Scientist: The target is the ATP-dependent Clp protease adapter protein ClpS from Actinomycetota: MASVKPLRRSSTKSDVASETTVVTQRPWHVVVWNDPVTPMKVVVVVFKKVFGYSNNKCTQLMLSVHHDGRAVVWSGQRERAESYCVKLQVAGLQSTVEQDS

The starting nanobody, numbered sequentially rather than by an antibody scheme, is: EVQLVESGGGLVQPGGSLRLSCAASGFTFSTVYMSWVRQAPGKGLEWIGRISKSGSTAYNPSLQSLVTISRDNSKNTLYLQMNSLRAEDTATYYCARTIFIDGEYNTYWGQGTTVTVSS

A model of the two together, with the target as the first chain:
């Protein structure tokens, strides 16, 4: 059970008081699952195109997908995670979005 | 020069069915993967599924029982059949093509067609 405070929105005149309150946020994770049909080279190319990571990082993520059955390939805010997930799915990868419980 | 034009959207009652079309031009339709994606008002994109050039399909598991993707290569047209529609299926529906060539891939999107499920 995690304690979560909602993000506060800036008010019109109190932008400084837009509350630099620390908010515990559980990031959303973009997960790619192993797909035995998809060639490893395709996975690397898709990661590079979608995320702009280095070849080394894309290769490490692909190896984690292959060896561990899954990898977290990006983490952050929900809307961006969902957008990345769709891009991966359109590119032919098996991807889901999840949040730590 | 590449064009993807979705059509067939409109108002439909809950429980109803609708078939969307995506007319493709400016490329060789029979050689590409095609996908459907939707976006409900105020929400992010949701992948519906894809169909390979050979006709093999893959679907979002949460939508699999409600949708069927097909293609007619002789008409350069992609289809999305939707059944048992619910208010939460209200969205703009997009088709997309994905090309994977020489270690690169690119995705091209249509402008979308809007489906409203309401009584």
């Amino acid at each position: 059970m995690a304690s979560v405070k909602p993000l506060r929105r800036s008010s019109t005149k109190s932008d400084v008081a837009s509350e630099t309150t620390v908010v515990t946020q559980r990031p959303w994770h973009v997960v790619v699952w192993n797909d035995p049909v998809t060639p490893m080279k395709v996975v690397v190319v898709v990661f590079k195109k979608v995320f702009g990571y280095s070849n080394n990082k894309c290769t490490q993520l692909m190896l984690s997908v292959h060896h561990d059955g899954r990898a977290v390939v990006w983490s952050g805010q929900r809307e961006r995670a969902e957008s990345y997930c769709v891009k991966l799915q359109v590119a032919g990868l098996q991807s889901t979005v999840e949040q730590d419980s | 020069e590449v064009q993807l034009v979705e059509s067939g959207g409109g108002l439909v009652q809950p429980g109803g069915s609708l078939r969307l079309s995506c007319a493709a031009s400016g490329f060789t339709f029979s050689t590409v993967y095609m996908s459907w994606v939707r976006q409900a008002p105020g929400k992010g994109l949701e992948w519906i599924g894809r169909i390979s050039k050979s006709g093999s399909t893959a679907y979002n598991p949460s939508l699999q029982s409600l949708v069927t993707i097909s293609r007619d290569n002789s008409k350069n047209t992609l289809y999305l059949q939707m059944n048992s529609l619910r208010a939460e299926d209200t969205a703009t529906y997009y088709c997309a093509r994905t090309i994977f060539i020489d270690g690169e891939y690119n995705t091209y999107w249509g402008q979308g067609t809007t489906v409203t499920v309401s009584s």

Colleague: All structures and changes in binding here are computed predictions, with no measurement to confirm them.

Scientist: What does T98I+G103Y+Y105F do in the binder's CDR3?

Colleague: It is predicted to be damaging, so the starting design remains the parent. In that parent, binder Thr98 hydrogen-bonds to the backbone of target Val90, Gly103 grazes target Val45, and Tyr105 lies against target Val46, Lys49 and Ala91. Isoleucine lacks the hydroxyl for that bond, which may matter, but the variant cannot be placed reliably and no single substitution can be blamed.

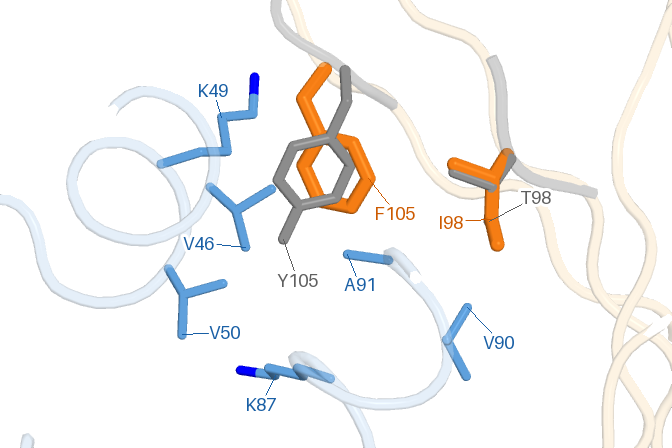
Y105F and T98I are laid onto the parent's pose near target Val46, Lys49, Val90 and Ala91, with old side chains gray, new ones orange and target residues blue. The close-ups each come from a single predicted structure, whose polar contacts are dashed; a bond that most other predictions lack is treated as absent in the text.

Scientist: How about R50F+G103V?

Colleague: That pair is predicted to be severely damaging. Binder Arg50, in CDR2, lightly touches target Gln89 and Gly92, and phenylalanine would replace its flexible, polar side chain with a rigid ring. Valine at binder position 103 could also restrict the CDR3 backbone. With no dependable model of the complex, either explanation is possible.

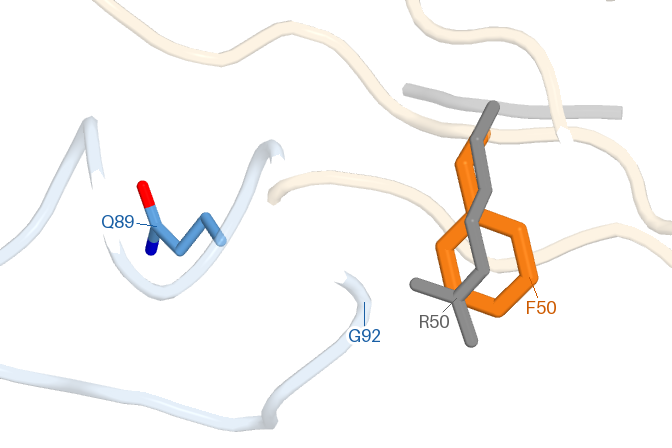
R50F is shown beside target Gln89 and Gly92.

Scientist: And S35R+Y105F?

Colleague: Strongly damaging, according to the prediction, with no clear bound arrangement. Binder Ser35 is a small CDR1 residue just within reach of target Val90. A long, charged arginine may fit poorly beside that hydrophobic side chain, although this round does not separate it from the loss of the binder's Tyr105 hydroxyl.

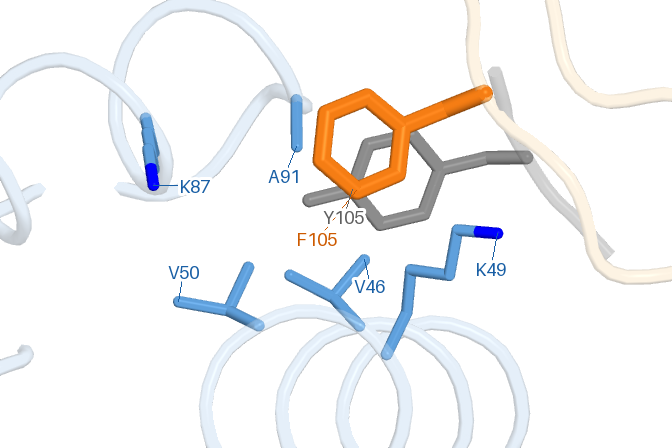
Y105F appears with target Val46, Lys49, Val50, Lys87 and Ala91.

Scientist: What happens with F100D alone?

Colleague: It is predicted to be highly damaging. Binder Phe100, in CDR3, rests on Val42 and Val45 of a target helix. The variant's contacts are uncertain, but a short, charged aspartate would probably cover those valines poorly and be costly to remove from water.

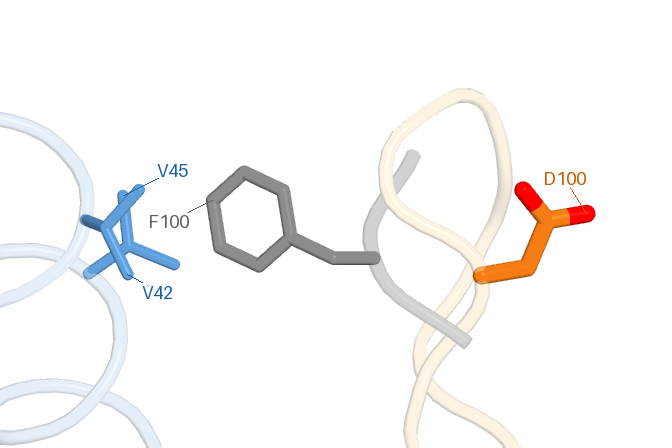
F100D is overlaid on the parent's pose by target Val42 and Val45.

Scientist: Where does R50L+Y105V come out?

Colleague: It is predicted to be tolerated, about level with the parent, which stays. Binder Leu50 brushes target Gln89 and Gly92 much as arginine does. Binder Val105 keeps target Val46 and Lys49, trades Ala91 for Val45, and hydrogen-bonds to Lys49 through its own backbone. A smaller hydrophobic side chain therefore seems workable at 105, at least in this pairing.

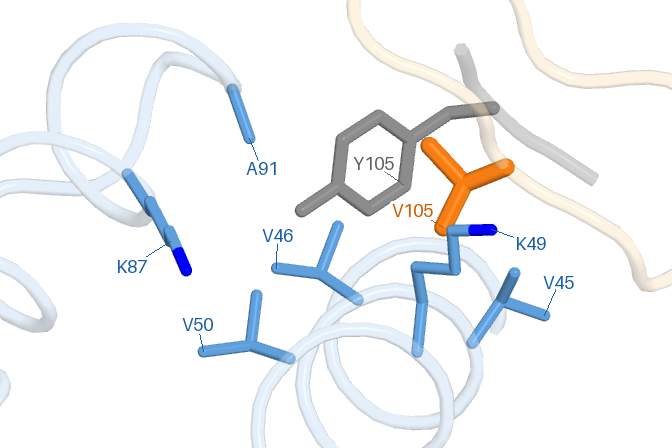
Y105V is shown among target Val45, Val46, Lys49 and Ala91.

Scientist: What about F100Y+Y105F?

Colleague: Predicted binding is essentially unchanged, so the pair is tolerated but not carried forward. Binder Tyr100 holds on to target Val45 and loses Val42. Binder Phe105 retains tyrosine's partners, adding target Val45 and a bond from its backbone to Lys49. Gains and losses may offset each other. The result also suggests that Y105F is not the main problem in the earlier combinations containing it.

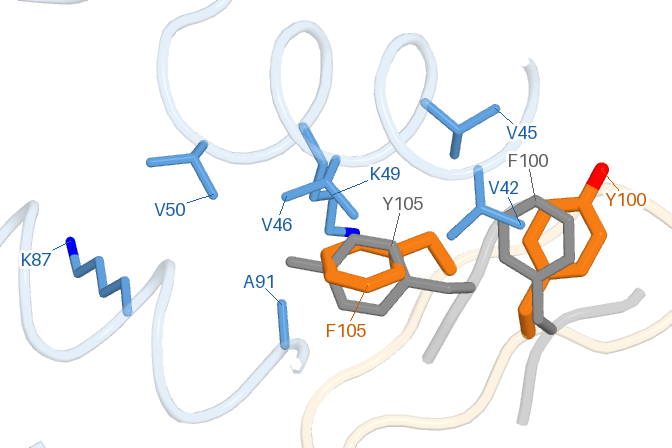
F100Y and Y105F appear with target Val42, Val45, Val46, Lys49 and Ala91.

Scientist: How does Y33I+I99L fare?

Colleague: It is predicted to be advantageous and becomes the parent. In the binder's CDR1, Tyr33 has no lasting contact with the target, whereas Ile33 just reaches target Val90, Ala91 and Gly92. Binder position 99, in CDR3, makes no steady contact with either side chain. Elsewhere, binder Arg50 gains a hydrogen bond to the backbone of target Gln89. The pair may help the binder settle against this stretch, but neither substitution can take the credit alone.

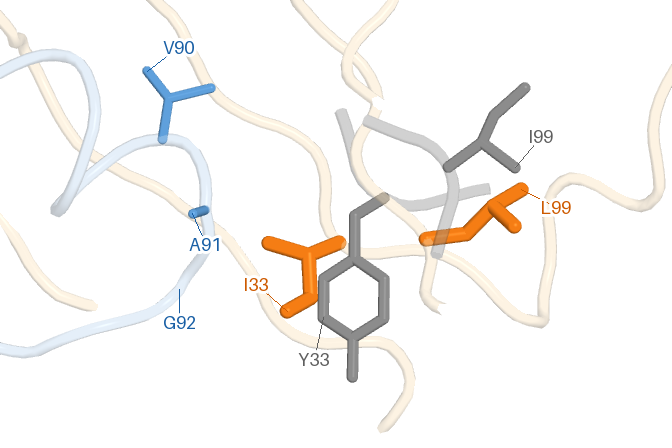
Y33I and I99L are shown with target Val90, Ala91 and Gly92.

Scientist: What does E104T do?

Colleague: This substitution is also predicted to be advantageous, and it joins the parent. Binder Glu104, in CDR3, only skims target Val45, while threonine skims both Val45 and Lys49. A compact, uncharged side chain may sit more comfortably at the rim of the valine patch, though such light contacts explain little.

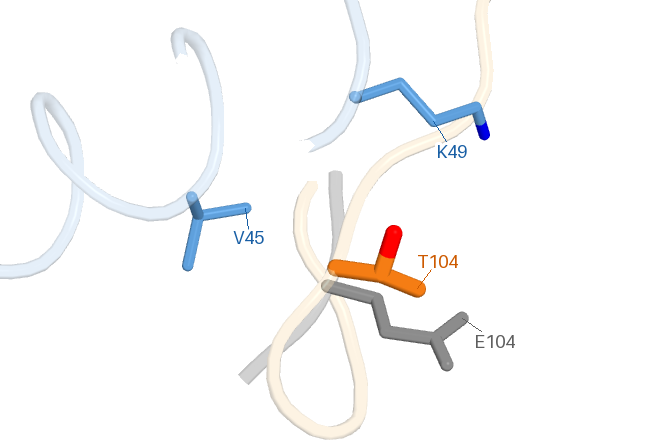
E104T is drawn beside target Val45 and Lys49.

Scientist: And N106D?

Colleague: Tolerated, with no clear change in predicted binding, so the parent keeps Asn106. That CDR3 asparagine hydrogen-bonds to target Lys49. Aspartate makes only glancing contact with the lysine, and binder Phe100 loses its packing against target Val45. Placing a negative charge near a lysine does not guarantee a salt bridge, and the original hydrogen bond appears dispensable.

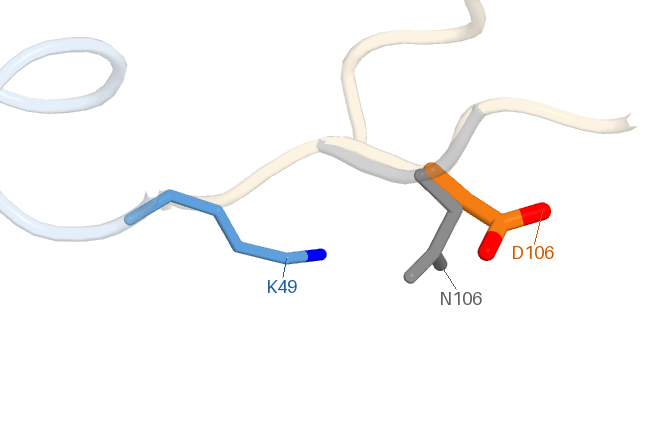
N106D is shown with target Lys49.

Scientist: What comes of T104W?

Colleague: The prediction is that it is damaging, and Thr104 stays. For all its size, binder Trp104 only grazes target Val45 and no longer touches Lys49. Binder Thr98 gains packing against target Ala91, but Phe100 loses target Val45 and Asn106 loses its bond to target Lys49. The large ring may disturb the loop while adding little contact of its own.

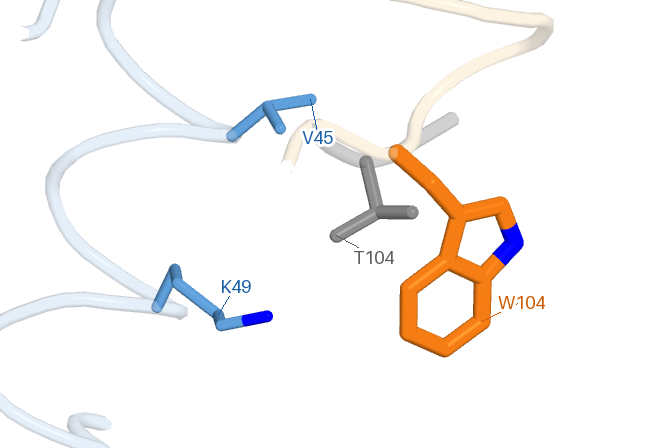
T104W appears next to target Val45 and Lys49.

Scientist: How about T98D?

Colleague: It is predicted to be severely damaging. Binder Thr98 hydrogen-bonds to the backbone of target Val90, and the variant has no trustworthy placement. Aspartate normally cannot donate a side-chain hydrogen bond and would bring charge to a hydrophobic surface. Loss of the hydroxyl is a plausible cause, consistent with the round containing T98I.

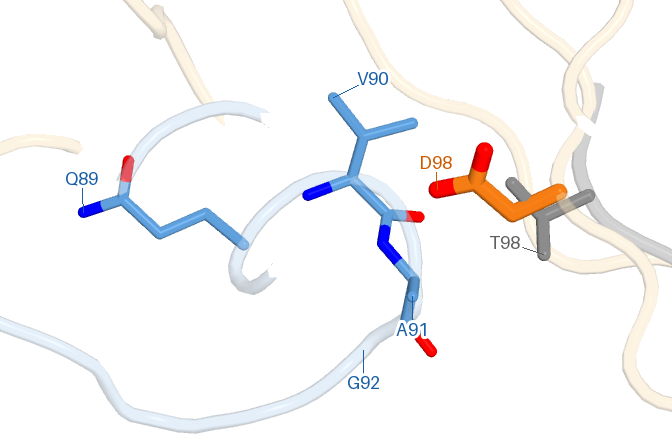
T98D is laid onto the parent's pose near target Gln89, Val90, Ala91 and Gly92.

Scientist: What is the effect of R50P?

Colleague: A strongly damaging one, by prediction. In this parent, binder Arg50 hydrogen-bonds to the backbone of target Gln89 and Gly92 and leans on Gly92. Proline cannot supply those bonds, and no convincing complex emerges. Since leucine is tolerated here in an earlier pairing, proline may also do harm by distorting the binder's own strand.

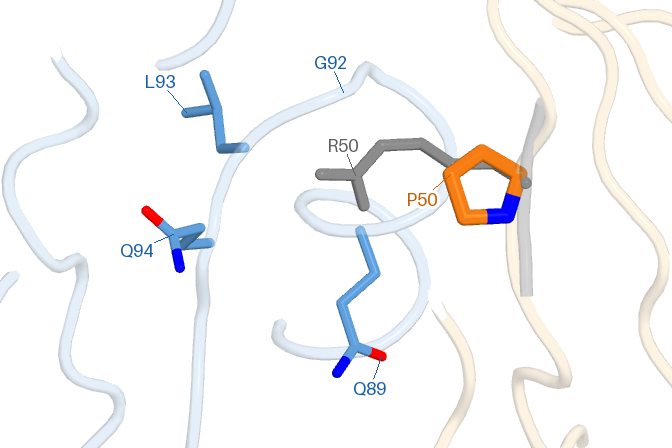
R50P is superimposed on the parent's pose with target Gln89, Gly92, Leu93 and Gln94.

Scientist: And S35W+Y105E?

Colleague: Together they are predicted to be highly damaging. In the parent, binder Ser35 fits against target Val90, while Tyr105 covers target Val46, Lys49 and Ala91 and bonds to Lys49 through its backbone. Tryptophan could crowd the first site, and glutamate would put charge in the largely hydrophobic second. The variant's binding geometry is unresolved, as is each substitution's share.

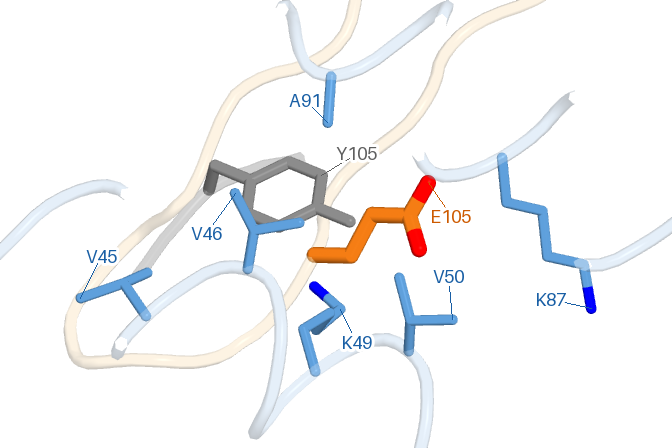
Y105E is laid onto the parent's pose among target Val45, Val46, Lys49 and Ala91.

Scientist: What does G103I+T104A give?

Colleague: Another result predicted to be severely damaging. Binder Gly103 and Thr104 both brush target Val45, and Thr104 also reaches target Lys49. Those contacts seem too slight to explain the loss, and the variant's are unknown. Every replacement of Gly103 so far belongs to a damaging combination, so the loop may need glycine's small size or flexibility, though none of these rounds isolates it.

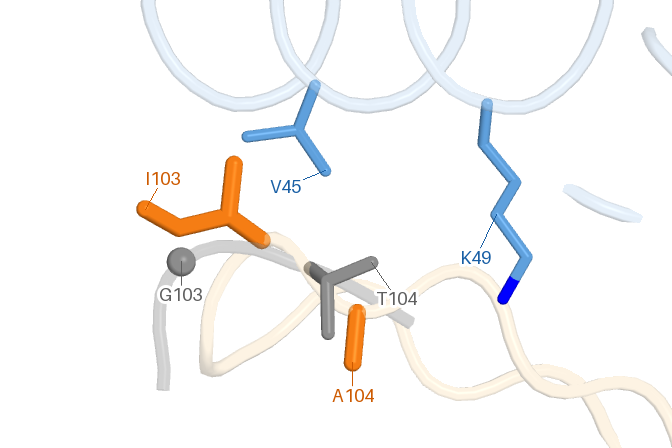
G103I and T104A are overlaid on the parent's pose beside target Val45 and Lys49.

Scientist: How does Y105Q+N106D compare with the parent?

Colleague: It is predicted to be strongly damaging. Binder Gln105 still lies against target Lys49 but gives up Val46, Ala91 and the backbone hydrogen bond. Binder Asp106 has no stable contact, while Thr98 picks up target Ala91. Because N106D alone is tolerated in this same parent, the likely cause is the loss of hydrophobic packing at 105, perhaps aggravated by the pairing.

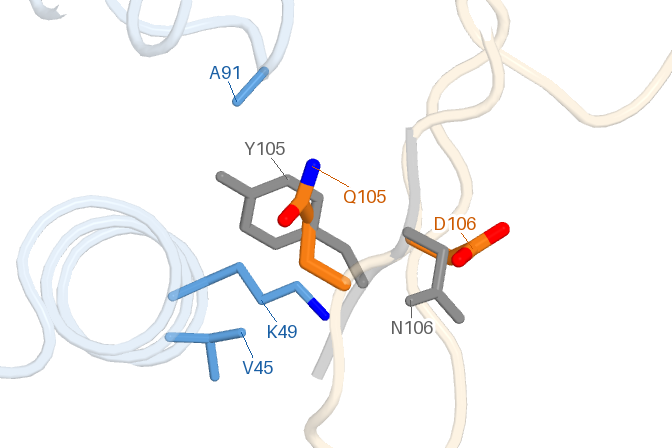
Y105Q and N106D are shown with target Val45, Lys49 and Ala91, with the parent laid onto the variant's pose.

Scientist: What about F29I+T57L+N106D?

Colleague: This combination is predicted to be advantageous, and all three substitutions enter the parent. Binder positions 29, in CDR1, and 57, in CDR2, make no persistent target contact before or after. Binder Asp106 gives up asparagine's hydrogen bond to target Lys49 without finding a new partner. The contacts do not explain the gain, which might come indirectly from loop shape.

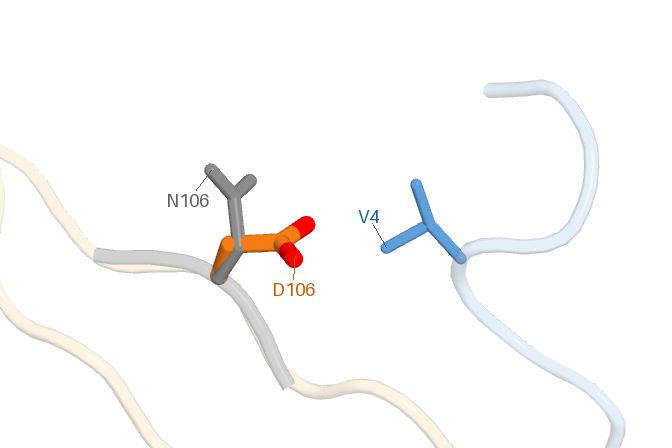
N106D is shown with target Val4, with the earlier binder laid onto the new pose.

Scientist: What happens with D106I+T107K+Y108L?

Colleague: It is predicted to be highly damaging. Of these binder CDR3 residues, only Thr107 touches the target in the parent, lightly, at Lys5 and Val90. A lysine there might repel target Lys5 or crowd Val90. However, three adjacent substitutions could also reshape the loop, and the variant cannot be positioned with confidence.

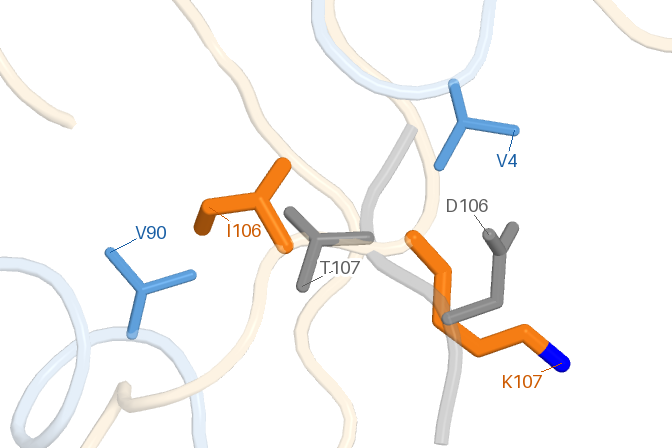
D106I and T107K are laid onto the parent's pose near target Val4 and Val90.

Scientist: And S35W+T107E?

Colleague: Severely damaging in the prediction, so the parent stands. Binder Ser35 and Thr107 both lie at the edge of target Val90, and the variant yields no reliable complex. Bulk at 35 or charge at 107 may be unwelcome beside that valine. This fits the other rounds at both positions, although neither is ever changed alone.

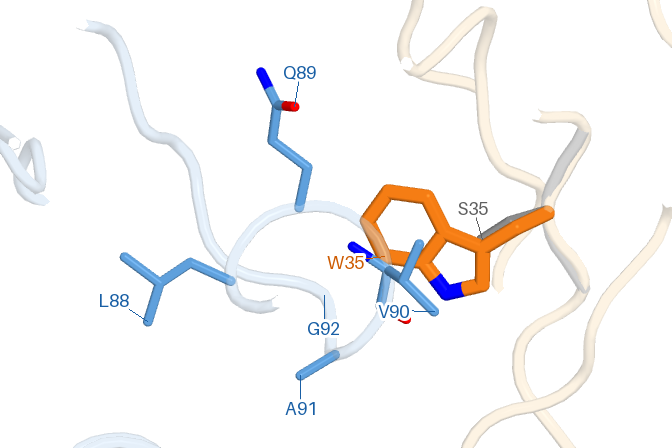
S35W is overlaid on the parent's pose beside target Leu88, Gln89, Val90, Ala91 and Gly92.

Scientist: Which design ranks highest overall?

Colleague: The one carrying F29I+Y33I+T57L+I99L+E104T+N106D, which is predicted to bind far better than the start and has a confidently modelled interface: EVQLVESGGGLVQPGGSLRLSCAASGFTISTVIMSWVRQAPGKGLEWIGRISKSGSLAYNPSLQSLVTISRDNSKNTLYLQMNSLRAEDTATYYCARTLFIDGTYDTYWGQGTTVTVSS

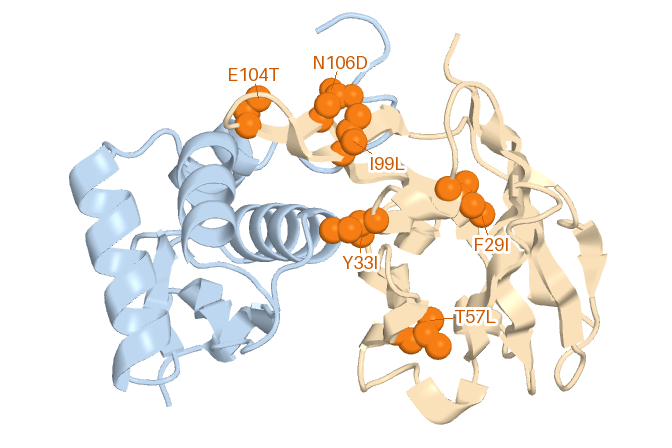
The whole final complex shows the target in pale blue and the binder in pale orange, with side chains that differ from the start as orange spheres.

Scientist: So what does this target want from a binder?

Colleague: The predictions favor hydrophobic cover for its helices, together with hydrogen bonds to its backbone. Binder Phe100 covers target Val42, Val45 and Val46. Binder Tyr105 meets target Val46, Lys49 and Ala91, with its backbone bonded to Lys49. An aromatic ring suits position 100, while 105 appears to accept an aromatic ring or valine. From the binder's framework, Trp47 rests on target Val86 and Gln89, and Trp109 on target Lys5 and Pro6.

For the hydrogen bonds, the predictions favor a small hydroxyl side chain, binder Thr98, against the backbone of target Val90. Binder Arg50 reaches the backbone of target Gln89, Gly92 and Leu93, though leucine is tolerated there in one early pairing. The predicted gains come from substitutions at the rim or away from the interface, including a compact threonine at 104, with these central residues left intact.

The predictions disfavor aspartate at binder positions 98 and 100, proline at 50 and tryptophan at 104. On the less certain evidence of combinations, they also favor keeping 35 small, 103 as glycine and 107 uncharged, and avoiding glutamine or glutamate at 105.